# Mutating a minibinder against ribosomal protein S30EA

The target is sigma 54 modulation protein/ribosomal protein S30EA from Micromonosporaceae.

Target sequence: MSAVANPATVEDCLRVGAGFTQGDRNWIAEQFATLDARLAAFHADTTELEVSVKDRAARGQKVTLECWIAGRQKVVTTSLEDDLHAALNDVRDDLRRKLNDAKTKQEPRHNRHLRDNSLPEETELPEALQD

Starting binder sequence: SLYAYRRYFAEGATVYEVTYPPEFVRQMLNQTPEDEERIFAMARRKLEKEGLPLRIVLVMRLEAPLSEEEAERIRRLKEEGARRAGVEVEVIIQ

Predicted structure:
């Protein structure tokens, strides 16, 4: 019997680490769901996200989001925002940008007239699937 | 996608057949045994959750020109990472 690889999603690939509990997983996964468009280029079988926090709700709070994809170097983002929700948004947005930047890193002079490499208004799914 | 991928089951093993484009091969050469251990630990957890065979056969097609030394380094990294994670692996580089 053969297995079929599934595209990576936050729902399938998110693991909560130190500082969070399993009760936190679902709401964090919902907050991270916009990463799905970038993760779809990878296979769920070989992809994991891990989010952790040091000193939660205290001075020195630091949120870390790690993205592990077999065959690639890990991608790590962090945020020192005091507000936990804001810190999670920061690491999510930074990871999305870093995954996107790996795709387009060599391009672009200052893309003046041409298309910006901003992500919010672009058709990202086709671009995310590009080799 | 950034790389081609198949997973299937044969003879009591989970087989991963992966074609790695050159940029992935370069990144792989920079990984540490600790990184590979983490990756194999992840794979083991996912296989355990699905009730799938825990013995792994990793078939790798590397789309970059590699010396014998570099290919052997990749093999050793995979084998050491799997050993540290308690995962039985057979690495086949094509």
């Amino acid at each position: 019997m053969s297995a079929v690889a599934n595209p990576a999603t936050v729902e399938d690939c998110l693991r909560v680490g130190a500082g969070f509990t399993q009760g936190d997983r679902n709401w964090i996964a919902e907050q991270f769901a916009t990463l799905d468009a970038r993760l779809a280029a990878f296979h769920a079988d070989t992809t994991e996200l891990e989010v952790s926090v040091k000193d939660r709700a205290a001075r020195g709070q630091k949120v870390t989001l790690e993205c592990w994809i077999a065959g690639r170097q890990k991608v790590v983002t962090t945020s020192l925002e005091d507000d936990l929700h804001a810190a999670l948004n920061d690491v999510r947005d930074d990871l999305r940008r870093k995954l996107n930047d790996a795709k387009t890193k060599q391009e672009p002079r200052h893309n003046r007239h041409l298309r910006d490499n901003s992500l919010p208004e672009e058709t990202e799914l086709p671009e995310a699937l590009q080799d | 996608s950034l790389y081609a991928y198949r997973r299937y089951f044969a003879e009591g093993a989970t087989v991963y057949e992966v074609t790695y484009p050159p940029e992935f091969v370069r990144q792989m050469l920079n990984q540490t045994p600790e990184d590979e251990e983490r990756i194999f630990a992840m794979a083991r957890r996912k296989l355990e959750k699905e009730g799938l065979p825990l013995r792994i056969v990793l078939v790798m097609r590397l789309e970059a020109p590699l010396s014998e030394e570099e290919a052997e380094r990749i093999r050793r990294l995979k084998e050491e990472g799997a050993r540290r994670a308690g995962v039985e692996v057979e690495v086949i580089i094509q």

All structures and binding outcomes here are computed predictions, and none has been measured.

## The target loops around Asp45 and Arg72

Q: In step 1, how does Tyr5→Phe/Tyr16→Lys/Phe24→Ser affect the predicted favourability of binding?

A: It falls sharply, so the starting binder remains the template, the best design so far. Binder Tyr5, on strand 1, lies against target His43 and Asp45 and hydrogen-bonds to the latter. Tyr16 grazes target Asp45 and Thr46, while Phe24 rests on target Arg72. The variant cannot be placed reliably. Losing a hydroxyl at 5 or a ring at 24 may matter, but the three effects are inseparable.

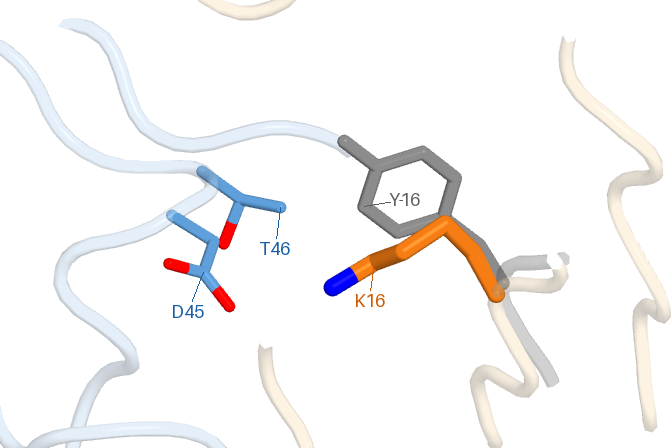
Tyr16→Lys on the template's pose near target Asp45 and Thr46, with the old side chain gray, the new one orange and target residues blue. Only one of the repeated predictions is pictured each time, with dashes for its possible hydrogen bonds; the discussion ignores those that don't recur across predictions.

Q: Should step 2, Leu2→Thr/Phe24→Pro/Lys46→His, be considered a downgrade from the template?

A: Yes, a large predicted downgrade. Binder Leu2 contacts target Phe42, and Lys46 hydrogen-bonds to the backbone of target Ala44 and Thr47. No dependable complex emerges. Histidine may be too short to replace that lysine, and proline may disturb helix 1 while removing the ring beside target Arg72.

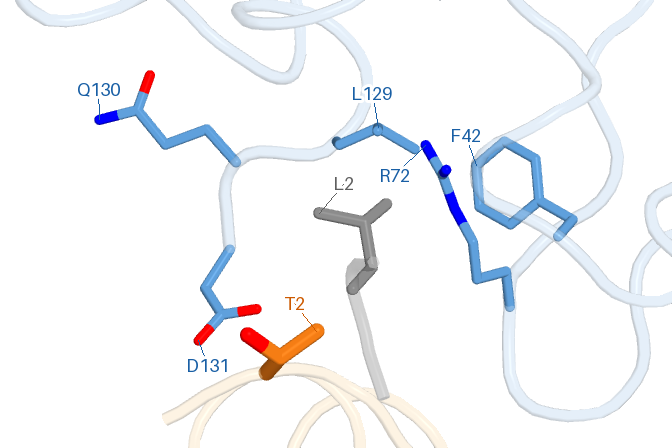
Leu2→Thr on the template's pose, with target residues including Phe42 and Arg72.

## The surface around target Trp68 and Gln73

Q: Is step 3, Arg38→Phe, predicted to mature affinity?

A: No, predicted affinity erodes severely. Binder Arg38, on helix 2, forms salt bridges with target Glu48 and Glu50 and leans on Trp68. Phenylalanine could cover a tryptophan but cannot pair with carboxylates, and its binding position is unresolved. The positive charge appears valuable despite nearby target Arg15.

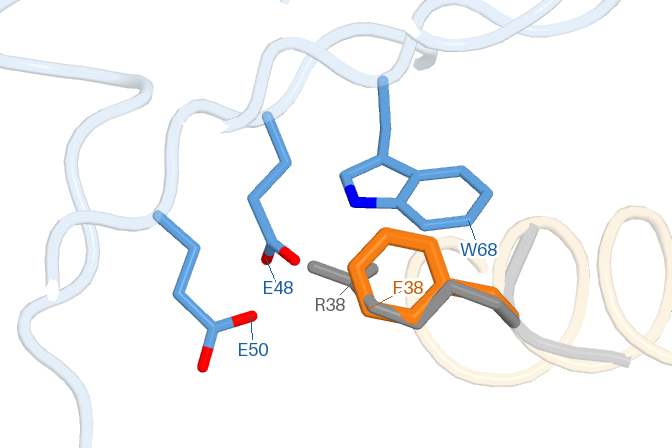
Arg38→Phe on the template's pose beside target Glu48, Glu50 and Trp68.

Q: Weaker or stronger in the model: step 4, Phe9→Trp/Gln31→Asp/Asp35→Tyr?

A: Much weaker, with no trustworthy docking. Binder Gln31 hydrogen-bonds to the backbone of target Arg72, Asp35 sits against target Trp68, and Phe9 has no steady contact. Aspartate lacks glutamine's hydrogen-bond donor and tyrosine may crowd Trp68, though neither is tested alone.

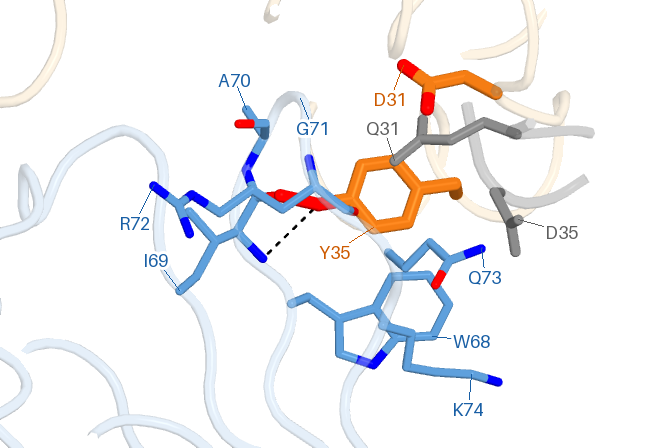
Asp35→Tyr and Gln31→Asp beside target Trp68 through Lys74.

Q: In step 5, what does Ser1→Val/Phe24→Trp/Gln27→Trp do to the predicted favourability of binding?

A: It goes down. Binder residue 1 loses its faint contact with target Ala41, while Trp24 still meets Arg72. Trp27 lies against target Gln73, giving up glutamine's Arg72 contact and its hydrogen bond to the Gln73 backbone. The binder shifts: Arg38 gains a salt bridge to target Glu66, but the Gln31 hydrogen bond and Asp35 contact disappear. Larger rings seem a poor exchange for these interactions.

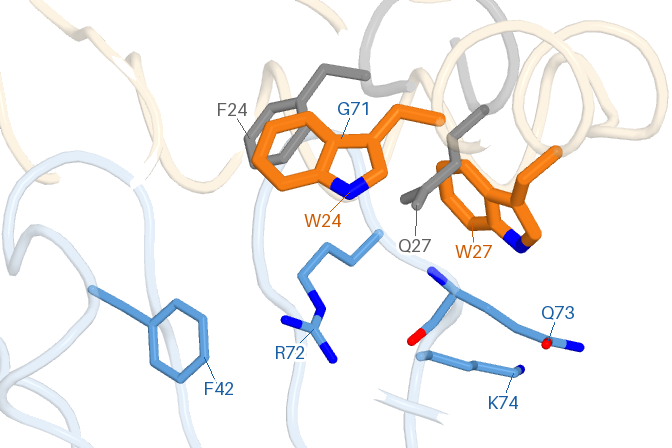
Gln27→Trp and Phe24→Trp near target Gly71, Arg72, Gln73 and Lys74.

## The binder's N-terminus and two interface helices

Q: Is step 6, Ser1→Lys/Tyr3→Asp/Glu50→Asn, a downgrade?

A: Yes, the predicted drop is steep, and the binder's placement becomes uncertain. Binder Ser1 only brushes the target, but Tyr3 covers target His43 and hydrogen-bonds to Thr46. Aspartate lacks that ring and reach. Any benefit from removing binder Glu50's charge near target Asp45 is not apparent.

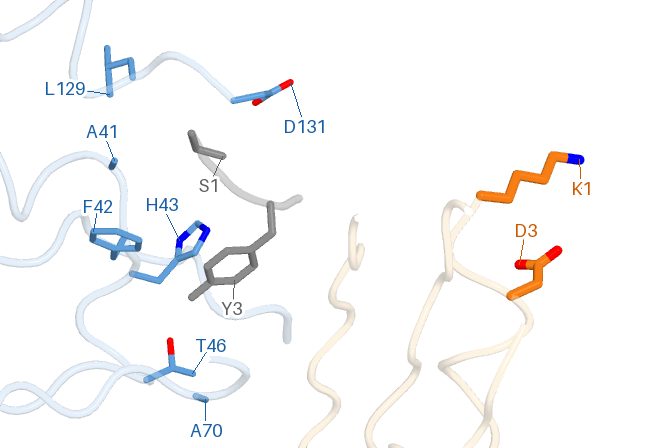
Tyr3→Asp and Ser1→Lys on the template's pose near target Ala41, Phe42, His43 and Thr46.

Q: Would step 7, Gln27→Tyr, count as an affinity-maturing mutation?

A: No, modelled affinity falls heavily, and no reliable arrangement is found. Binder Gln27's flexible amide side chain probably suits the target's Arg72–Gln73 loop better than a ring. Size cannot be the whole explanation, since the larger Trp27 still docks in step 5.

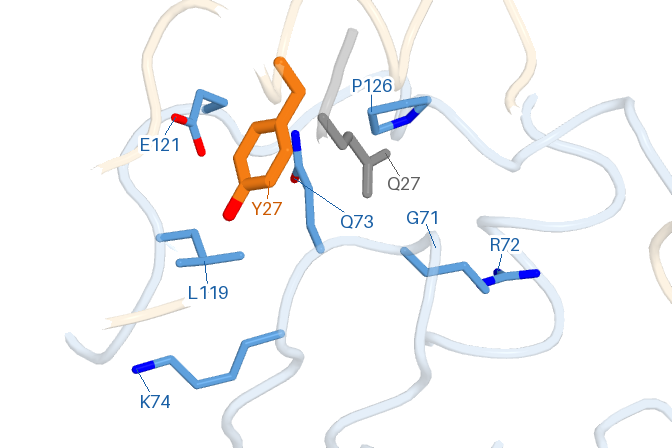
Gln27→Tyr with target residues including Gly71, Arg72, Gln73 and Lys74.

Q: Weaker or stronger: step 8, Glu50→Ala?

A: Weaker, by prediction. Binder Glu50 sits near target Asp45, so removing its charge should ease repulsion. Yet Ala50 makes no lasting contact and the binder shifts. The contacts do not explain the loss.

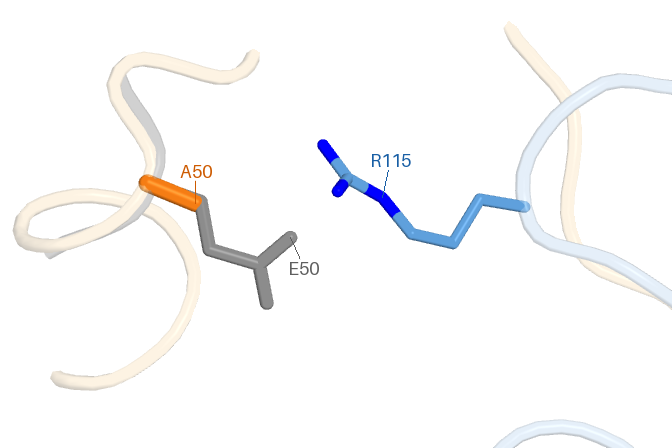
Glu50→Ala with the old binder overlaid on the new pose, alongside target Arg115.

Q: In step 9, how does computed binding favourability respond to Ile39→Leu/Met42→Phe?

A: It drops greatly, leaving the complex ill-defined. On binder helix 2, Ile39 fits against target Trp68 and Ala70, while Met42 lies along Thr46, Thr47 and Glu48. Both replacements remain hydrophobic, which suggests that shape matters at one or both positions.

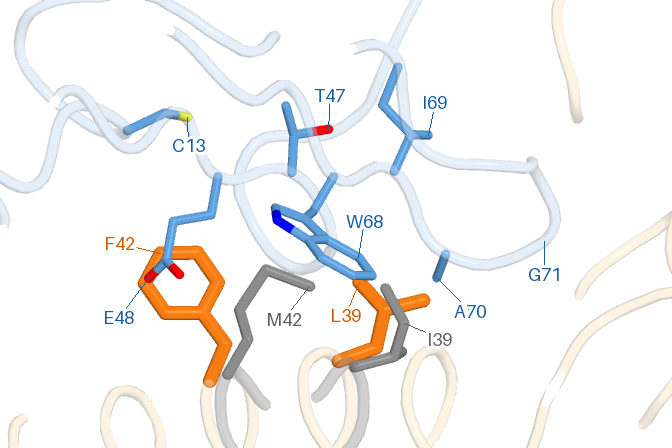
Met42→Phe and Ile39→Leu on the template's pose near target Thr47, Glu48, Trp68 and Ala70.

## Polar contacts along the target's loops

Q: Does step 10, Phe9→Ser/Gln27→Glu/Gln31→Arg, amount to a downgrade?

A: Yes, a major one in the prediction, with no settled binding mode. Both binder glutamines hydrogen-bond to the backbone of the target's Arg72–Gln73 loop, and charged replacements may not reproduce their geometry. Shrinking Phe9 could separately affect the binder's fold.

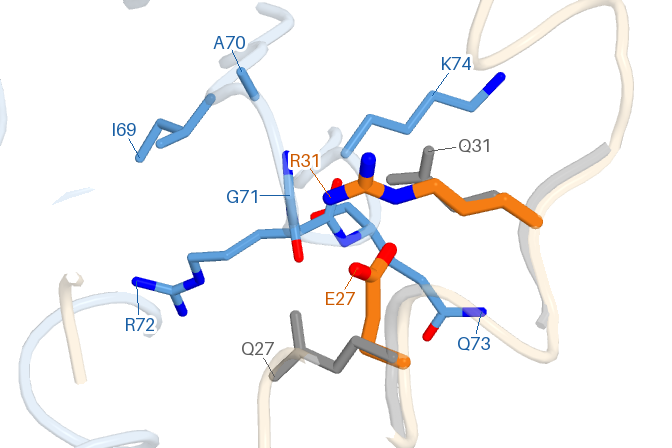
Gln27→Glu and Gln31→Arg on the template's pose beside target Ile69 through Lys74.

Q: Is step 11, Tyr3→Asn/Tyr5→Leu/Arg38→Asp, expected to mature affinity?

A: No, expected affinity erodes badly, and the docking is unreliable. The binder gives up both rings that contact target His43, along with their hydroxyls. Asp38 also puts negative charge where arginine pairs with target Glu48 and Glu50. Any of these could contribute.

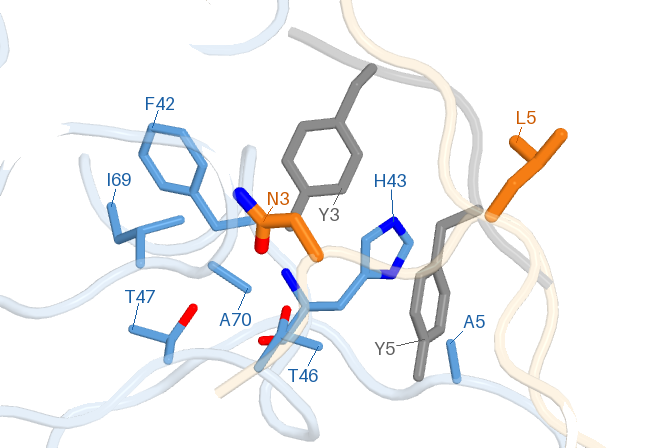
Tyr5→Leu and Tyr3→Asn on the template's pose near target Phe42, His43, Thr46 and Thr47.

Q: Weaker or stronger in the prediction: step 12, Tyr16→His?

A: Far weaker, and the model cannot position the variant with confidence. Binder Tyr16, on strand 2, only skims target Asp45 and Thr46, too little to explain the effect. It may instead support neighbouring binder residues.

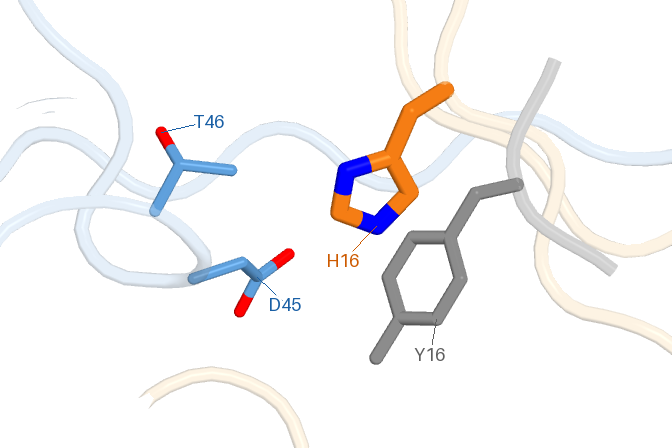
Tyr16→His beside target Asp45 and Thr46.

Q: In step 13, which way does Gln27→Asn/Lys46→Ile move the predicted favourability of binding?

A: A long way down, with no credible placement. Asparagine keeps binder Gln27's amide but may fall short of the target Gln73 backbone. Isoleucine has neither Lys46's hydrogen-bonding amine nor its positive charge beside target Asp45. Their shares of the loss are unknown.

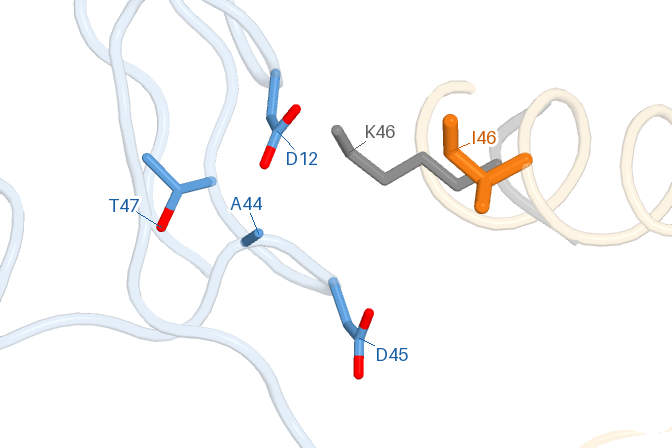
Lys46→Ile on the template's pose near target Asp12, Ala44, Asp45 and Thr47.

## The centre, the rim and the positions behind them

Q: Is step 14, Asn30→Gln/Ile74→Leu, a downgrade?

A: No, it is a predicted upgrade and becomes the template. Binder residue 30 just reaches target Gln73 both before and after, and residue 74, on helix 3, has no steady target contact. The binder shifts, bringing Met28 against target Gly71, while Tyr3 loses its His43 and Thr46 contacts and Gln27 leaves Arg72. This mixed exchange does not clearly explain the gain or credit either mutation.

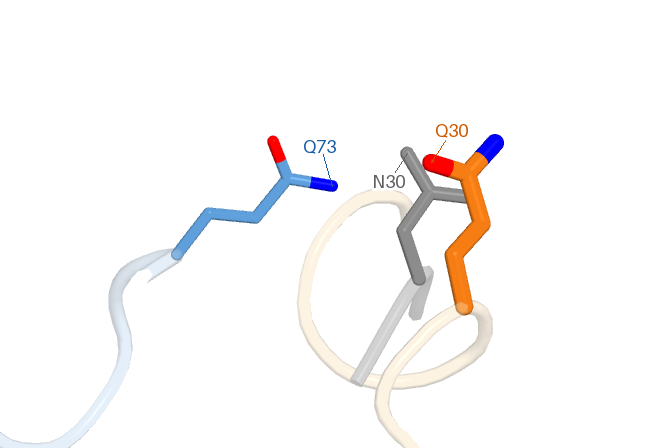
Asn30→Gln beside target Gln73.

Q: Would step 15, Met42→Tyr, mature affinity?

A: No, computed affinity declines sharply, and the binding geometry is left in doubt. Flexible binder Met42 follows the target from Thr46 to Glu48, where a rigid ring probably fits poorly. That reading also suits the Phe42 variant of step 9.

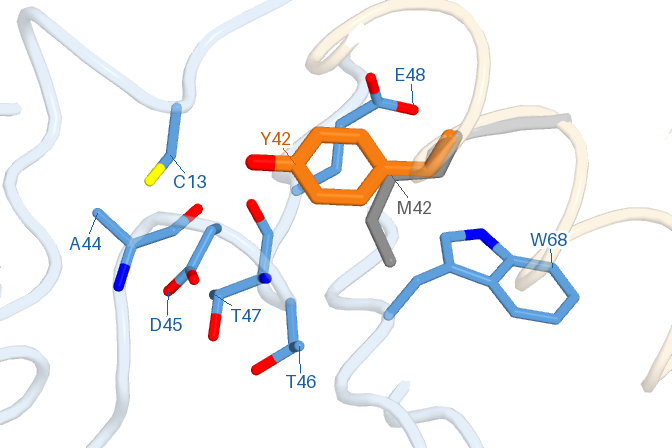
Met42→Tyr on the template's pose near target Thr46, Thr47, Glu48 and Trp68.

Q: Weaker or stronger: step 16, Leu2→Ala/Arg26→Glu/Leu62→Phe?

A: Predicted stronger, so all three mutations join the template. The binder shifts, and residue 2 trades its contact with target Phe42 for a slight one with Val4. Binder positions 26 and 62 have no persistent target contact before or after. The cause is unclear, but leucine at 2 appears dispensable.

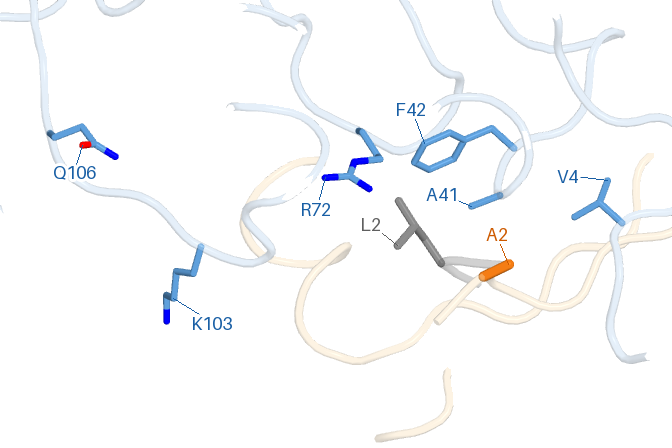
Leu2→Ala with target residues including Val4, Ala41 and Phe42.

Q: In step 17, how is the modelled favourability of binding affected by Met60→Ile?

A: It goes up, and Ile60 is carried forward. Neither side chain at this strand 3 position holds a target contact, but the binder shifts. Binder Ala2 gains a backbone-to-backbone hydrogen bond with target Ala41 and rests on Phe42. Tyr3 hydrogen-bonds to the target His43 backbone, while Tyr16 leaves Thr46. Isoleucine favours strands and may help indirectly by adjusting the binder's sheet.

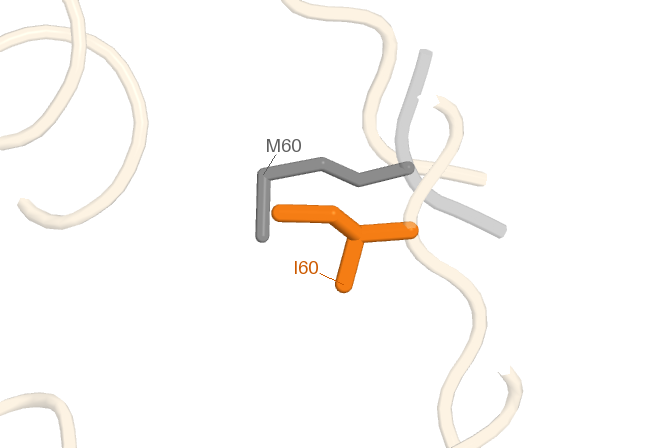
Met60→Ile, with no target residue close enough to be drawn.

Q: Should step 18, Tyr16→Val, be considered a downgrade?

A: Yes, a predicted downgrade, so Tyr16 stays. Neither residue contacts the target steadily, yet binder Lys46 loses its hydrogen bond to the target Thr47 backbone. Together with the histidine result, this suggests that tyrosine helps position other interface residues.

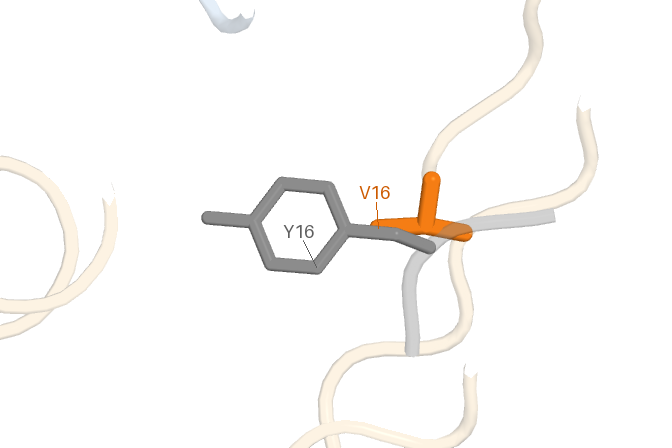
Tyr16→Val, with no target residue near enough to be shown.

## What this target wants from a binder

The best design comes from step 17 and carries Leu2→Ala/Arg26→Glu/Asn30→Gln/Met60→Ile/Leu62→Phe/Ile74→Leu. It is predicted to bind far better than the starting binder, with a confidently modelled interface.

Final binder sequence: SAYAYRRYFAEGATVYEVTYPPEFVEQMLQQTPEDEERIFAMARRKLEKEGLPLRIVLVIRFEAPLSEEEAERLRRLKEEGARRAGVEVEVIIQ

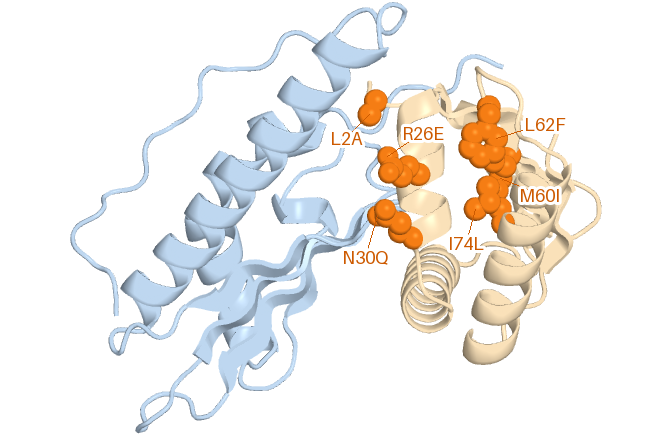
The whole final complex, with the target pale blue, the binder pale orange and side chains that differ from the start as orange spheres.

Along the target's Ala41–Thr46 loop, the predictions favour tyrosines at binder positions 3 and 5, which supply both rings and hydrogen bonds. Binder Arg7 pairs with target Asp45, Lys46 reaches the target backbone, and a small residue suffices at 2.

At the centre, they favour positive charge facing target Glu48 and Glu50, with binder Arg38 bridging both and Arg45 bridging Glu48. Flexible Met42 and branched Ile39 provide the close fit, and Asp35 contacts target Trp68 and Lys74.

Along the target's Gly71–Gln73 loop, the favoured binder offers Phe24 and Met28 for packing and glutamines at 27, 30 and 31 for hydrogen bonds. Several of these preferences rest on contacts or grouped mutations alone.

The predictions argue against aromatic replacements at binder positions 27, 38 and 42, and against replacing Tyr16 or trimming Glu50 merely because their contacts look unhelpful. They favour preserving the central side chains while varying the rim and the positions behind it, where every retained mutation lies.